Designing a nanobody against a YegP family protein

The target is a YegP family protein from a Flavobacteriales bacterium: MSTFELFRDTNNDLCFQLKTASGKVLLTSEGFESKAEAEEAIERAVSLAPEARSYERSRSEEGHGFTLQSYDGEIVATGELFATTGERDKAIEAVKDNAEEAEVVGYDR

Our starting nanobody, numbered sequentially along its chain, is: QVQLVESGGGSVQPGESLRLSCQASGRFDEIHSLAWYRQAPGKQRELVARISRSGSKEYGDSAWGRFTISRDNTRNTVYLQMTSLNVEDTAVYYCNGEERPDENPGRIERYWGRGTQVTVSS

Here is the predicted structure of the unmutated complex.
Amino acid sequence: MSTFELFRDTNNDLCFQLKTASGKVLLTSEGFESKAEAEEAIERAVSLAPEARSYERSRSEEGHGFTLQSYDGEIVATGELFATTGERDKAIEAVKDNAEEAEVVGYDR
Amino acid sequence: QVQLVESGGGSVQPGESLRLSCQASGRFDEIHSLAWYRQAPGKQRELVARISRSGSKEYGDSAWGRFTISRDNTRNTVYLQMTSLNVEDTAVYYCNGEERPDENPGRIERYWGRGTQVTVSS
């Protein structure tokens, strides 16, 4: 079962990660001040994930990456960095394949 | 308010080079990142290159290894050096700025220039 996992980062900000059933991280969000904001961001990620135009690909000396963005350009979540564009693009397809069915888990405080 | 004006577009042959410039006015120091995007007719706008306030650079897949973004804070200008141009690079190139001030992190302001045409043809 793929999941949107809620957790607190080192700054005590609430974040989500989209993970596959095997625990592979596909997306990581920015921090939110509340669970409600995080859950709203998850809903936005689910709505954006099937749309090819929601993904912005990039390359740098640190690797090949992507972001999931709203149509006005706001970054909703960020993918991992990969050694190749092929691996990066497979991760984008995995986001598309996993986001709609994923359950929200984790944080309850 | 920020205004962005592109220049340097034109017609070139495959294999040639062009340098685009984007002059920013207003609150240049407040811009978190500056970028070049491009859009060919009938295609989606795509990232070409982005440079952050700290100087970190990102490139779109088609630009990697051929294009270089740079900024000159004393002239409030961002540049795109394009080399080894090919016909697939034909597009309108847009300068883009994004303001994300620390005081208002949830408010993102985006600024777009009018664009400059680049045409690569034999």

Every structure and every change in binding here is a computed prediction, not a measurement.

1. I'd call the nanobody substitutions R107K, I108T and R110I, all in CDR3, a predicted loser for binding. R110 hydrogen-bonds to the backbone of target D72 and G73; isoleucine's side chain cannot, and rests against target E74. T108 loosens the contact with that glutamate, and K107 only grazes target E37. The pose shifts, costing binder Y37 and R50 their bonds to target E56. The starting design remains our baseline.

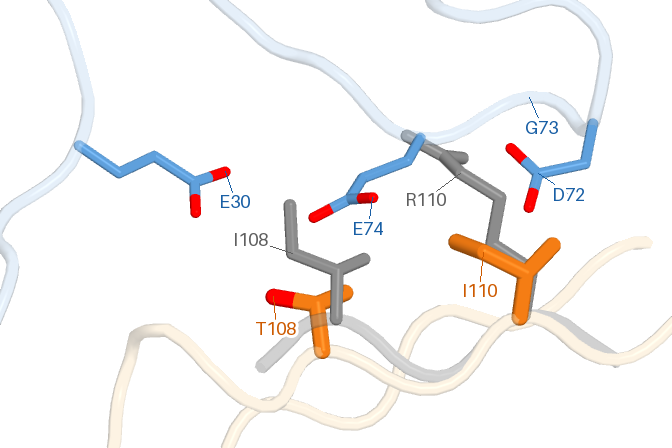
R110I and I108T near target D72, G73 and E74, with the old binder overlaid on the new pose, old side chains gray, new ones orange and target residues blue. The close-ups each come from a single predicted structure, whose polar contacts are dashed; some don't hold up in repeat predictions, and the text doesn't count them.

2. I108P with E109T is evaluated for its effect on binding, and the prediction is favorable. Position 108 stops leaning on target E74, and position 109 has no lasting partner before or after, but binder R107 gains a salt bridge to target E74. Proline restricts the backbone, so the pair may shape CDR3 to present that arginine. This mutant becomes the baseline.

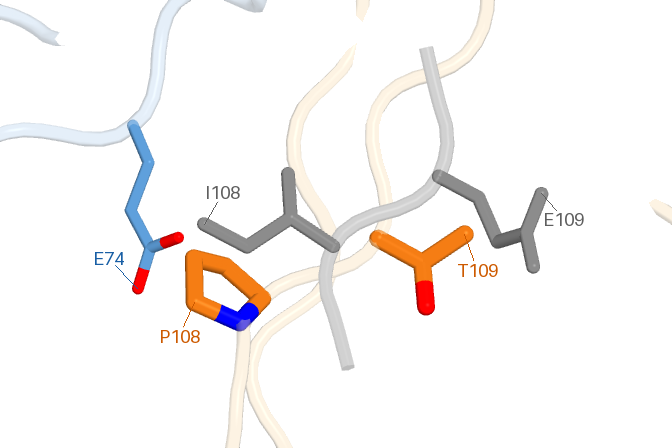
I108P and E109T beside target E74.

3. The K57I, Y59I, R100S mutant is expected to bind far less avidly than the baseline. CDR2 changes little: position 57 stays peripheral, and I59 keeps the backbone hydrogen bond with target R59. In CDR3, serine loses R100's salt bridge to target E30, a plausible cause, though not an isolated one.

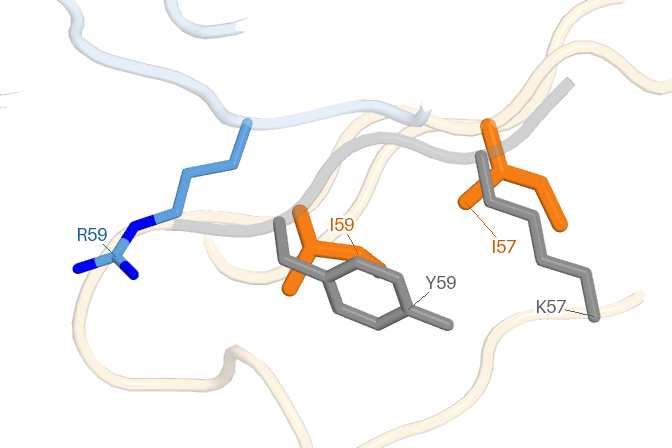
Y59I and K57I beside target R59.

4. I'd call H32R with G106S a loser for predicted binding. Position 32, in CDR1, makes no stable contact either way, and S106 merely brushes target G31 where glycine had no partner. The contacts don't explain this loss.

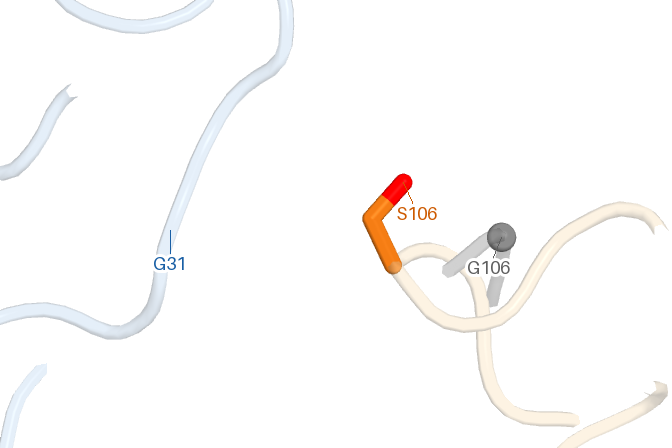
G106S beside target G31.

5. For R50N with R100D, the computed call is strongly unfavorable. In the baseline, these CDR2 and CDR3 arginines form salt bridges with target E56 and E30, respectively. The mutant cannot be placed reliably, so I can only infer that removing both positive charges, and adding a negative one, suits these acidic partners poorly.

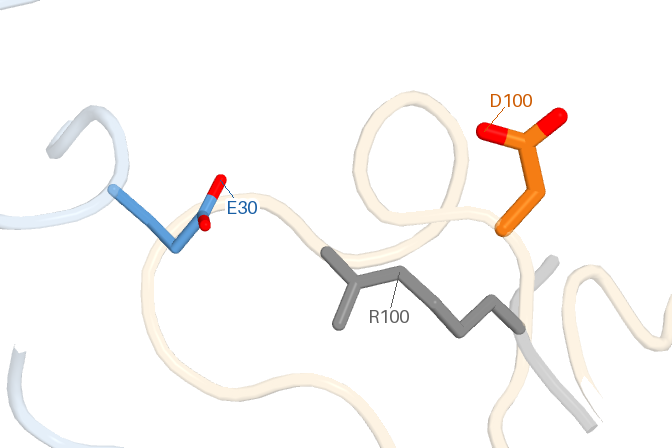
R100D beside target E30.

6. The E58Y, Y59Q mutant is predicted to bind much less avidly than the baseline. Binder E58 normally lies against target S58, while binder Y59 pairs backbone to backbone with target R59. No trustworthy arrangement emerges for the mutant; perhaps the new side chains unsettle this stretch of CDR2 along the target's strand.

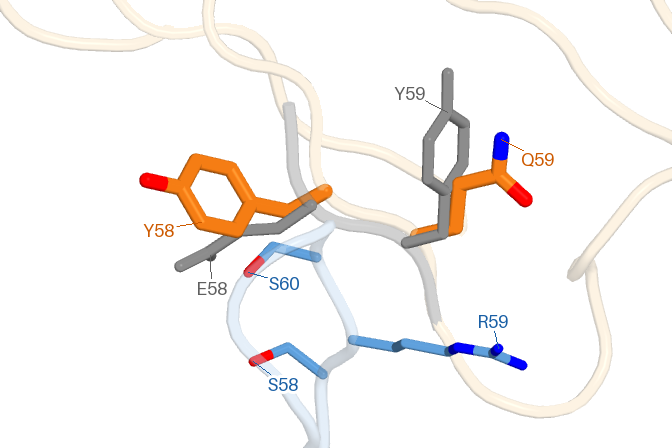
Y59Q and E58Y beside target S58, R59 and S60.

7. I'd call Y59K with R107T a heavy loser in the prediction. Its position on the target is uncertain. Threonine cannot reproduce R107's salt bridge to target E74, and lysine brings positive charge to the position that pairs with target R59. Either could hurt.

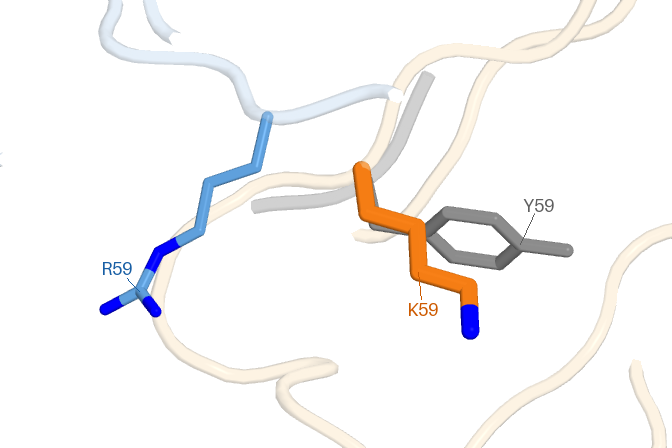
Y59K, overlaid on the earlier pose, beside target R59.

8. R100Y with R110K is evaluated next, and the predicted effect is very unfavorable. Lysine preserves R110's packing and hydrogen bond at target G73, whereas tyrosine loses R100's salt bridge to target E30 and finds nothing in exchange. That makes position 100 my main suspect.

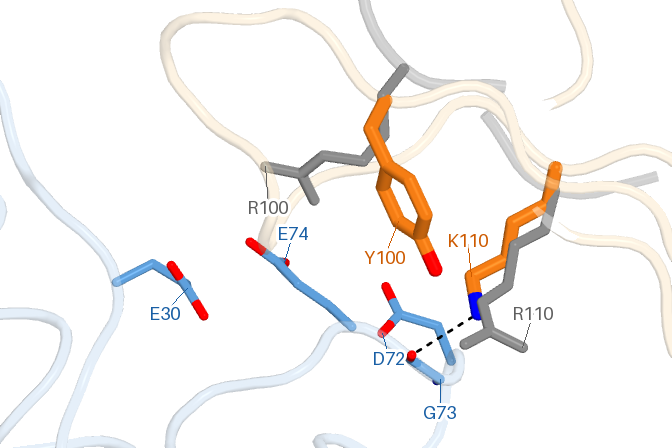
R110K and R100Y with target E30, D72, G73 and E74.

9. The R100L, E103G, R110I mutant is expected to bind far more weakly than the baseline. E103 has no regular partner to lose, but hydrophobic side chains cannot replace R100's salt bridge to target E30 or R110's hydrogen bond to target G73. Without a dependable model of the complex, I can't apportion the blame.

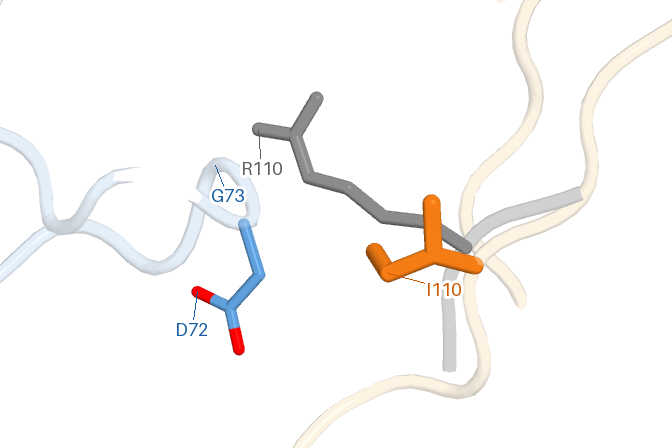
R110I, overlaid on the earlier pose, beside target D72 and G73.

10. I'd call R107K with R110D a big loser for predicted binding. The original arginines engage target E74 and G73, respectively, and the mutant's contacts are unresolved. Aspartate would put negative charge near target D72 and E74, so repulsion is a reasonable guess.

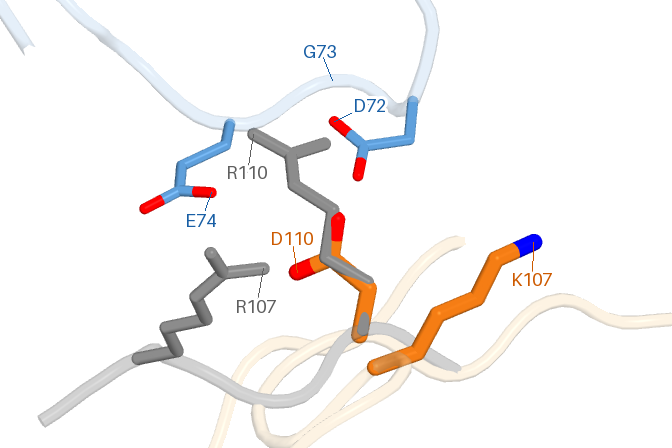
R110D and R107K, overlaid on the earlier pose, with target D72, G73 and E74.

11. For S52R with R110V, the computed verdict is favorable. Valine gives up the hydrogen bond to target G73 and nestles against target G73 and E74; position 52, in CDR2, still has no consistent partner. The pose moves: binder Y37 switches its hydrogen bond from target E56 to target Q69, while binder R45 and L47 gain bonds to target Y71 and E56, respectively. Binder R50 loses its salt bridge, so that bridge appears dispensable in this pose. Both substitutions join the baseline and share the credit.

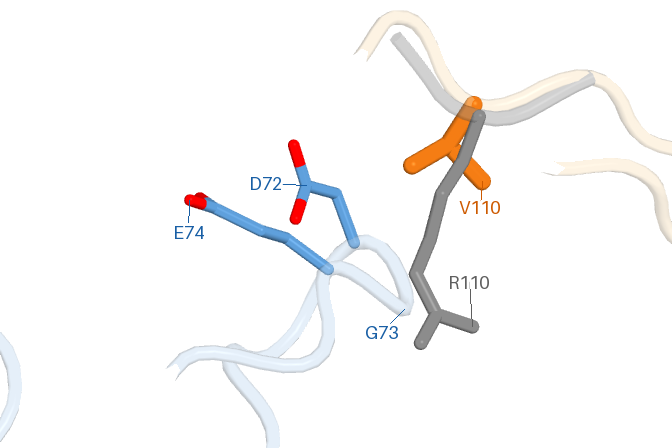
R110V beside target D72, G73 and E74, with the old binder overlaid on the new pose.

12. The Y59D, R100N mutant is predicted to bind far less avidly than this new baseline. Beforehand, Y59 pairs with the backbone of target R59, and R100 rests on target E30; afterward, no placement is convincing. Losing a long, positive side chain near that glutamate may matter, as may losing the aromatic ring.

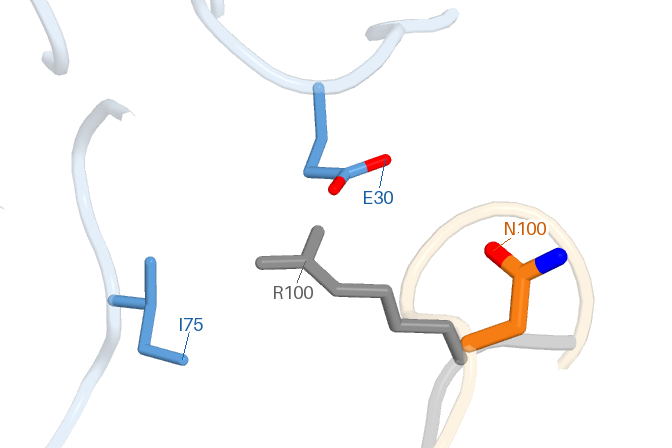
R100N, overlaid on the earlier pose, with target E30 and I75.

13. I'd call H32R, E58S and G106S together neutral for predicted binding. R32 now reaches target E30, and S106 replaces glancing contacts with hydrogen bonds to target E40 and R44, but the shorter side chain at 58 loses its bond to target S58. Binder Y37 and R50 recover their bonds to target E56, and binder R52 finds target T78, while the framework bonds gained in mutant 11 disappear. The exchanges seem to cancel, and the baseline stays.

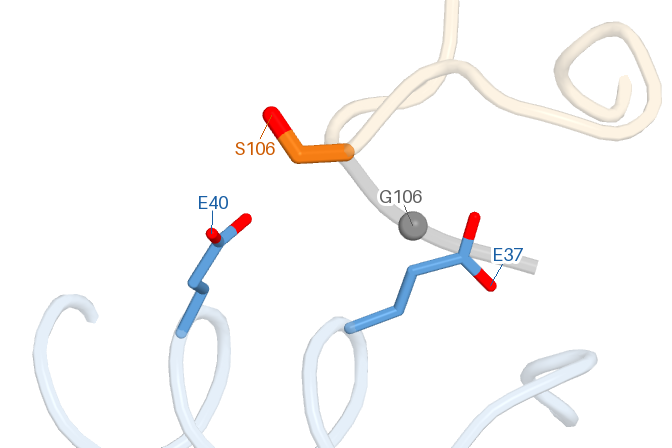
G106S beside target E37 and E40, with the old binder overlaid on the new pose.

14. G106S with R107K is assessed for binding, and the prediction is sharply unfavorable. Serine firms up glycine's faint contacts with target F32 and E37. Lysine, however, loses R107's packing against target R44 and E74 and its salt bridge to the latter, while binder E98 comes away from target I75. Positive charge alone seems insufficient at 107.

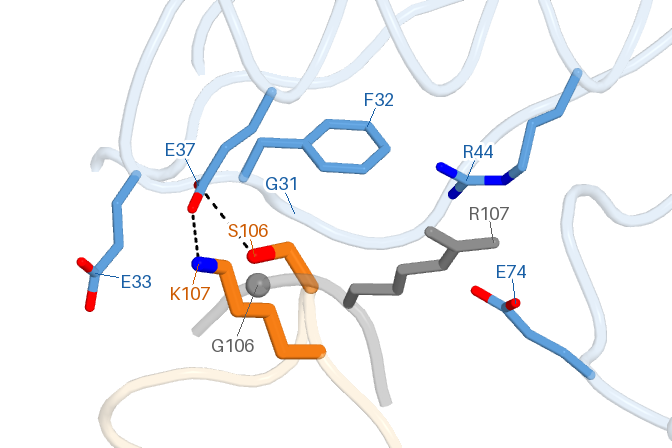
R107K and G106S with target F32, E37, R44 and E74.

15. The P105Y, R107K mutant is expected to bind less avidly than the baseline. In CDR3, tyrosine loses P105's backbone hydrogen bond with target E33 and only skims the surface. Lysine stays against target R44 and E74 this time, but without the salt bridge, and binder E98 again leaves target I75. Arginine's broad, flat charged group may fit this spot better.

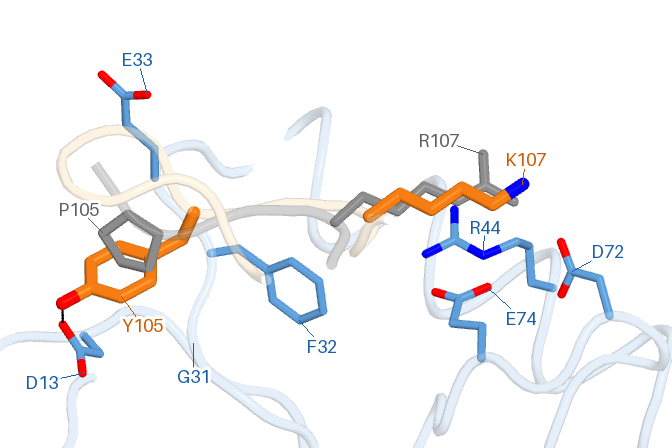
R107K and P105Y with target F32, E33, R44 and E74.

16. I'd call H32R, R53S and E58S together a predicted winner. Previously unengaged, position 32 meets target E30, while position 58 surrenders its hydrogen bond to target S58. The exchange seen in mutant 13 recurs, including the bonds to target E56 and T78. This mutant differs from that one only in carrying R53S and keeping G106. Position 53, in CDR2, has no steady partner in either form, so its contacts don't explain the advantage. All three substitutions enter the baseline.

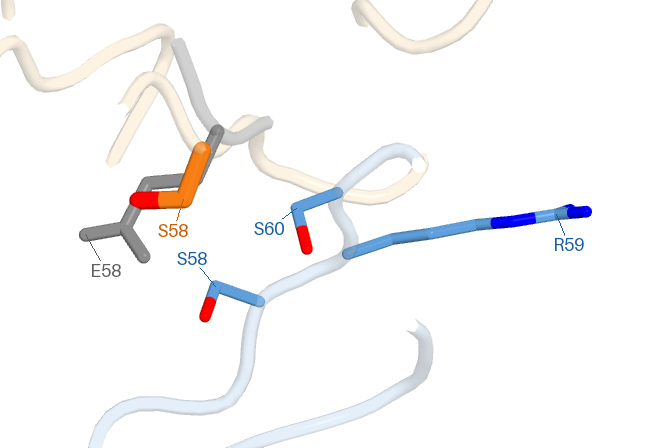
E58S beside target S58, R59 and S60.

17. For S58E with G106S, the computed call is neutral. Glutamate restores the hydrogen bond and packing with target S58, but serine loses G106's backbone bond to target E37. Binder R32 gains a bond to target G31, while binder E98 comes close to the like-charged target E74 and binder P108 leaves it. Gains and losses apparently balance, and the baseline stands.

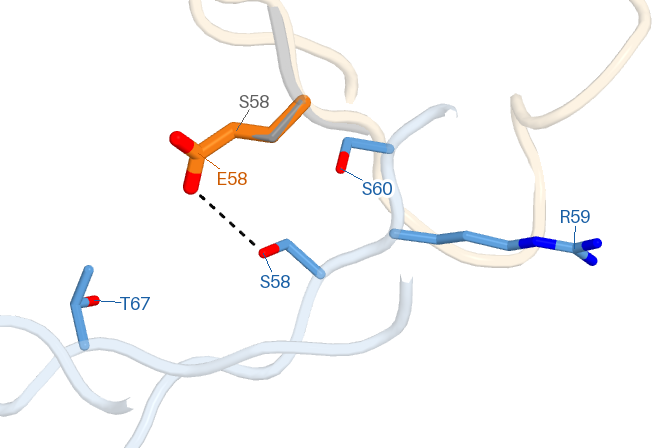
S58E beside target S58, R59, S60 and T67.

The best design overall is mutant 16, predicted to bind far better than the start, with a confidently modelled interface. It carries H32R, S52R, R53S, E58S, I108P, E109T and R110V: QVQLVESGGGSVQPGESLRLSCQASGRFDEIRSLAWYRQAPGKQRELVARIRSSGSKSYGDSAWGRFTISRDNTRNTVYLQMTSLNVEDTAVYYCNGEERPDENPGRPTVYWGRGTQVTVSS

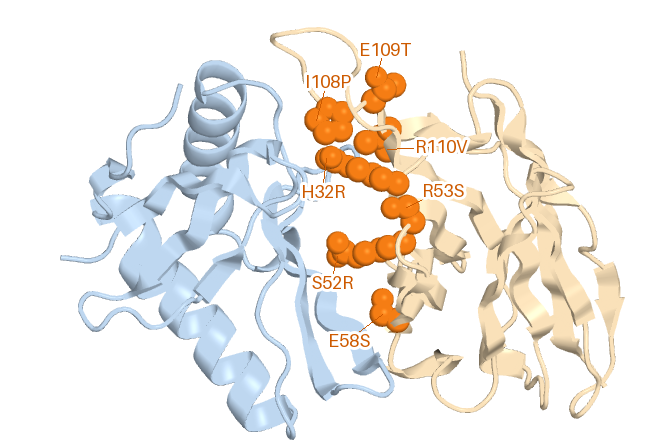
The whole final complex, with the target pale blue, the binder pale orange and side chains that differ from the start as orange spheres.

So what does this target want? The predictions favor arginines facing its acidic residues: binder R107 at target E74, binder R100 at target D13 or E30, binder R32 and R52 at target E30, and binder R50 at target E56. The case is strongest for R100 and R107, since every mutant replacing either fares worse, though always alongside other substitutions.

Around those charges, the predictions favor aromatic and hydrophobic support. Binder Y37 and L47 lie against target E56, binder W64 covers target R59 through E61, and binder W112 hydrogen-bonds to the backbone of target D72. Binder Y59 bonds to target R59 through its backbone, yet every mutant replacing it also loses, so tyrosine is the safer choice. In CDR3, the favored combination puts a rigid proline at 108 and a compact valine at 110 against the target's G73–E74 loop, while binder position 58 accepts either serine or glutamate.

The predictions argue against acidic residues at binder positions 100 and 110, and against treating lysine as a stand-in for R107. Nor do they reward every new hydrogen bond: serine at binder position 106 sometimes adds them, yet no mutant carrying it improves on its baseline.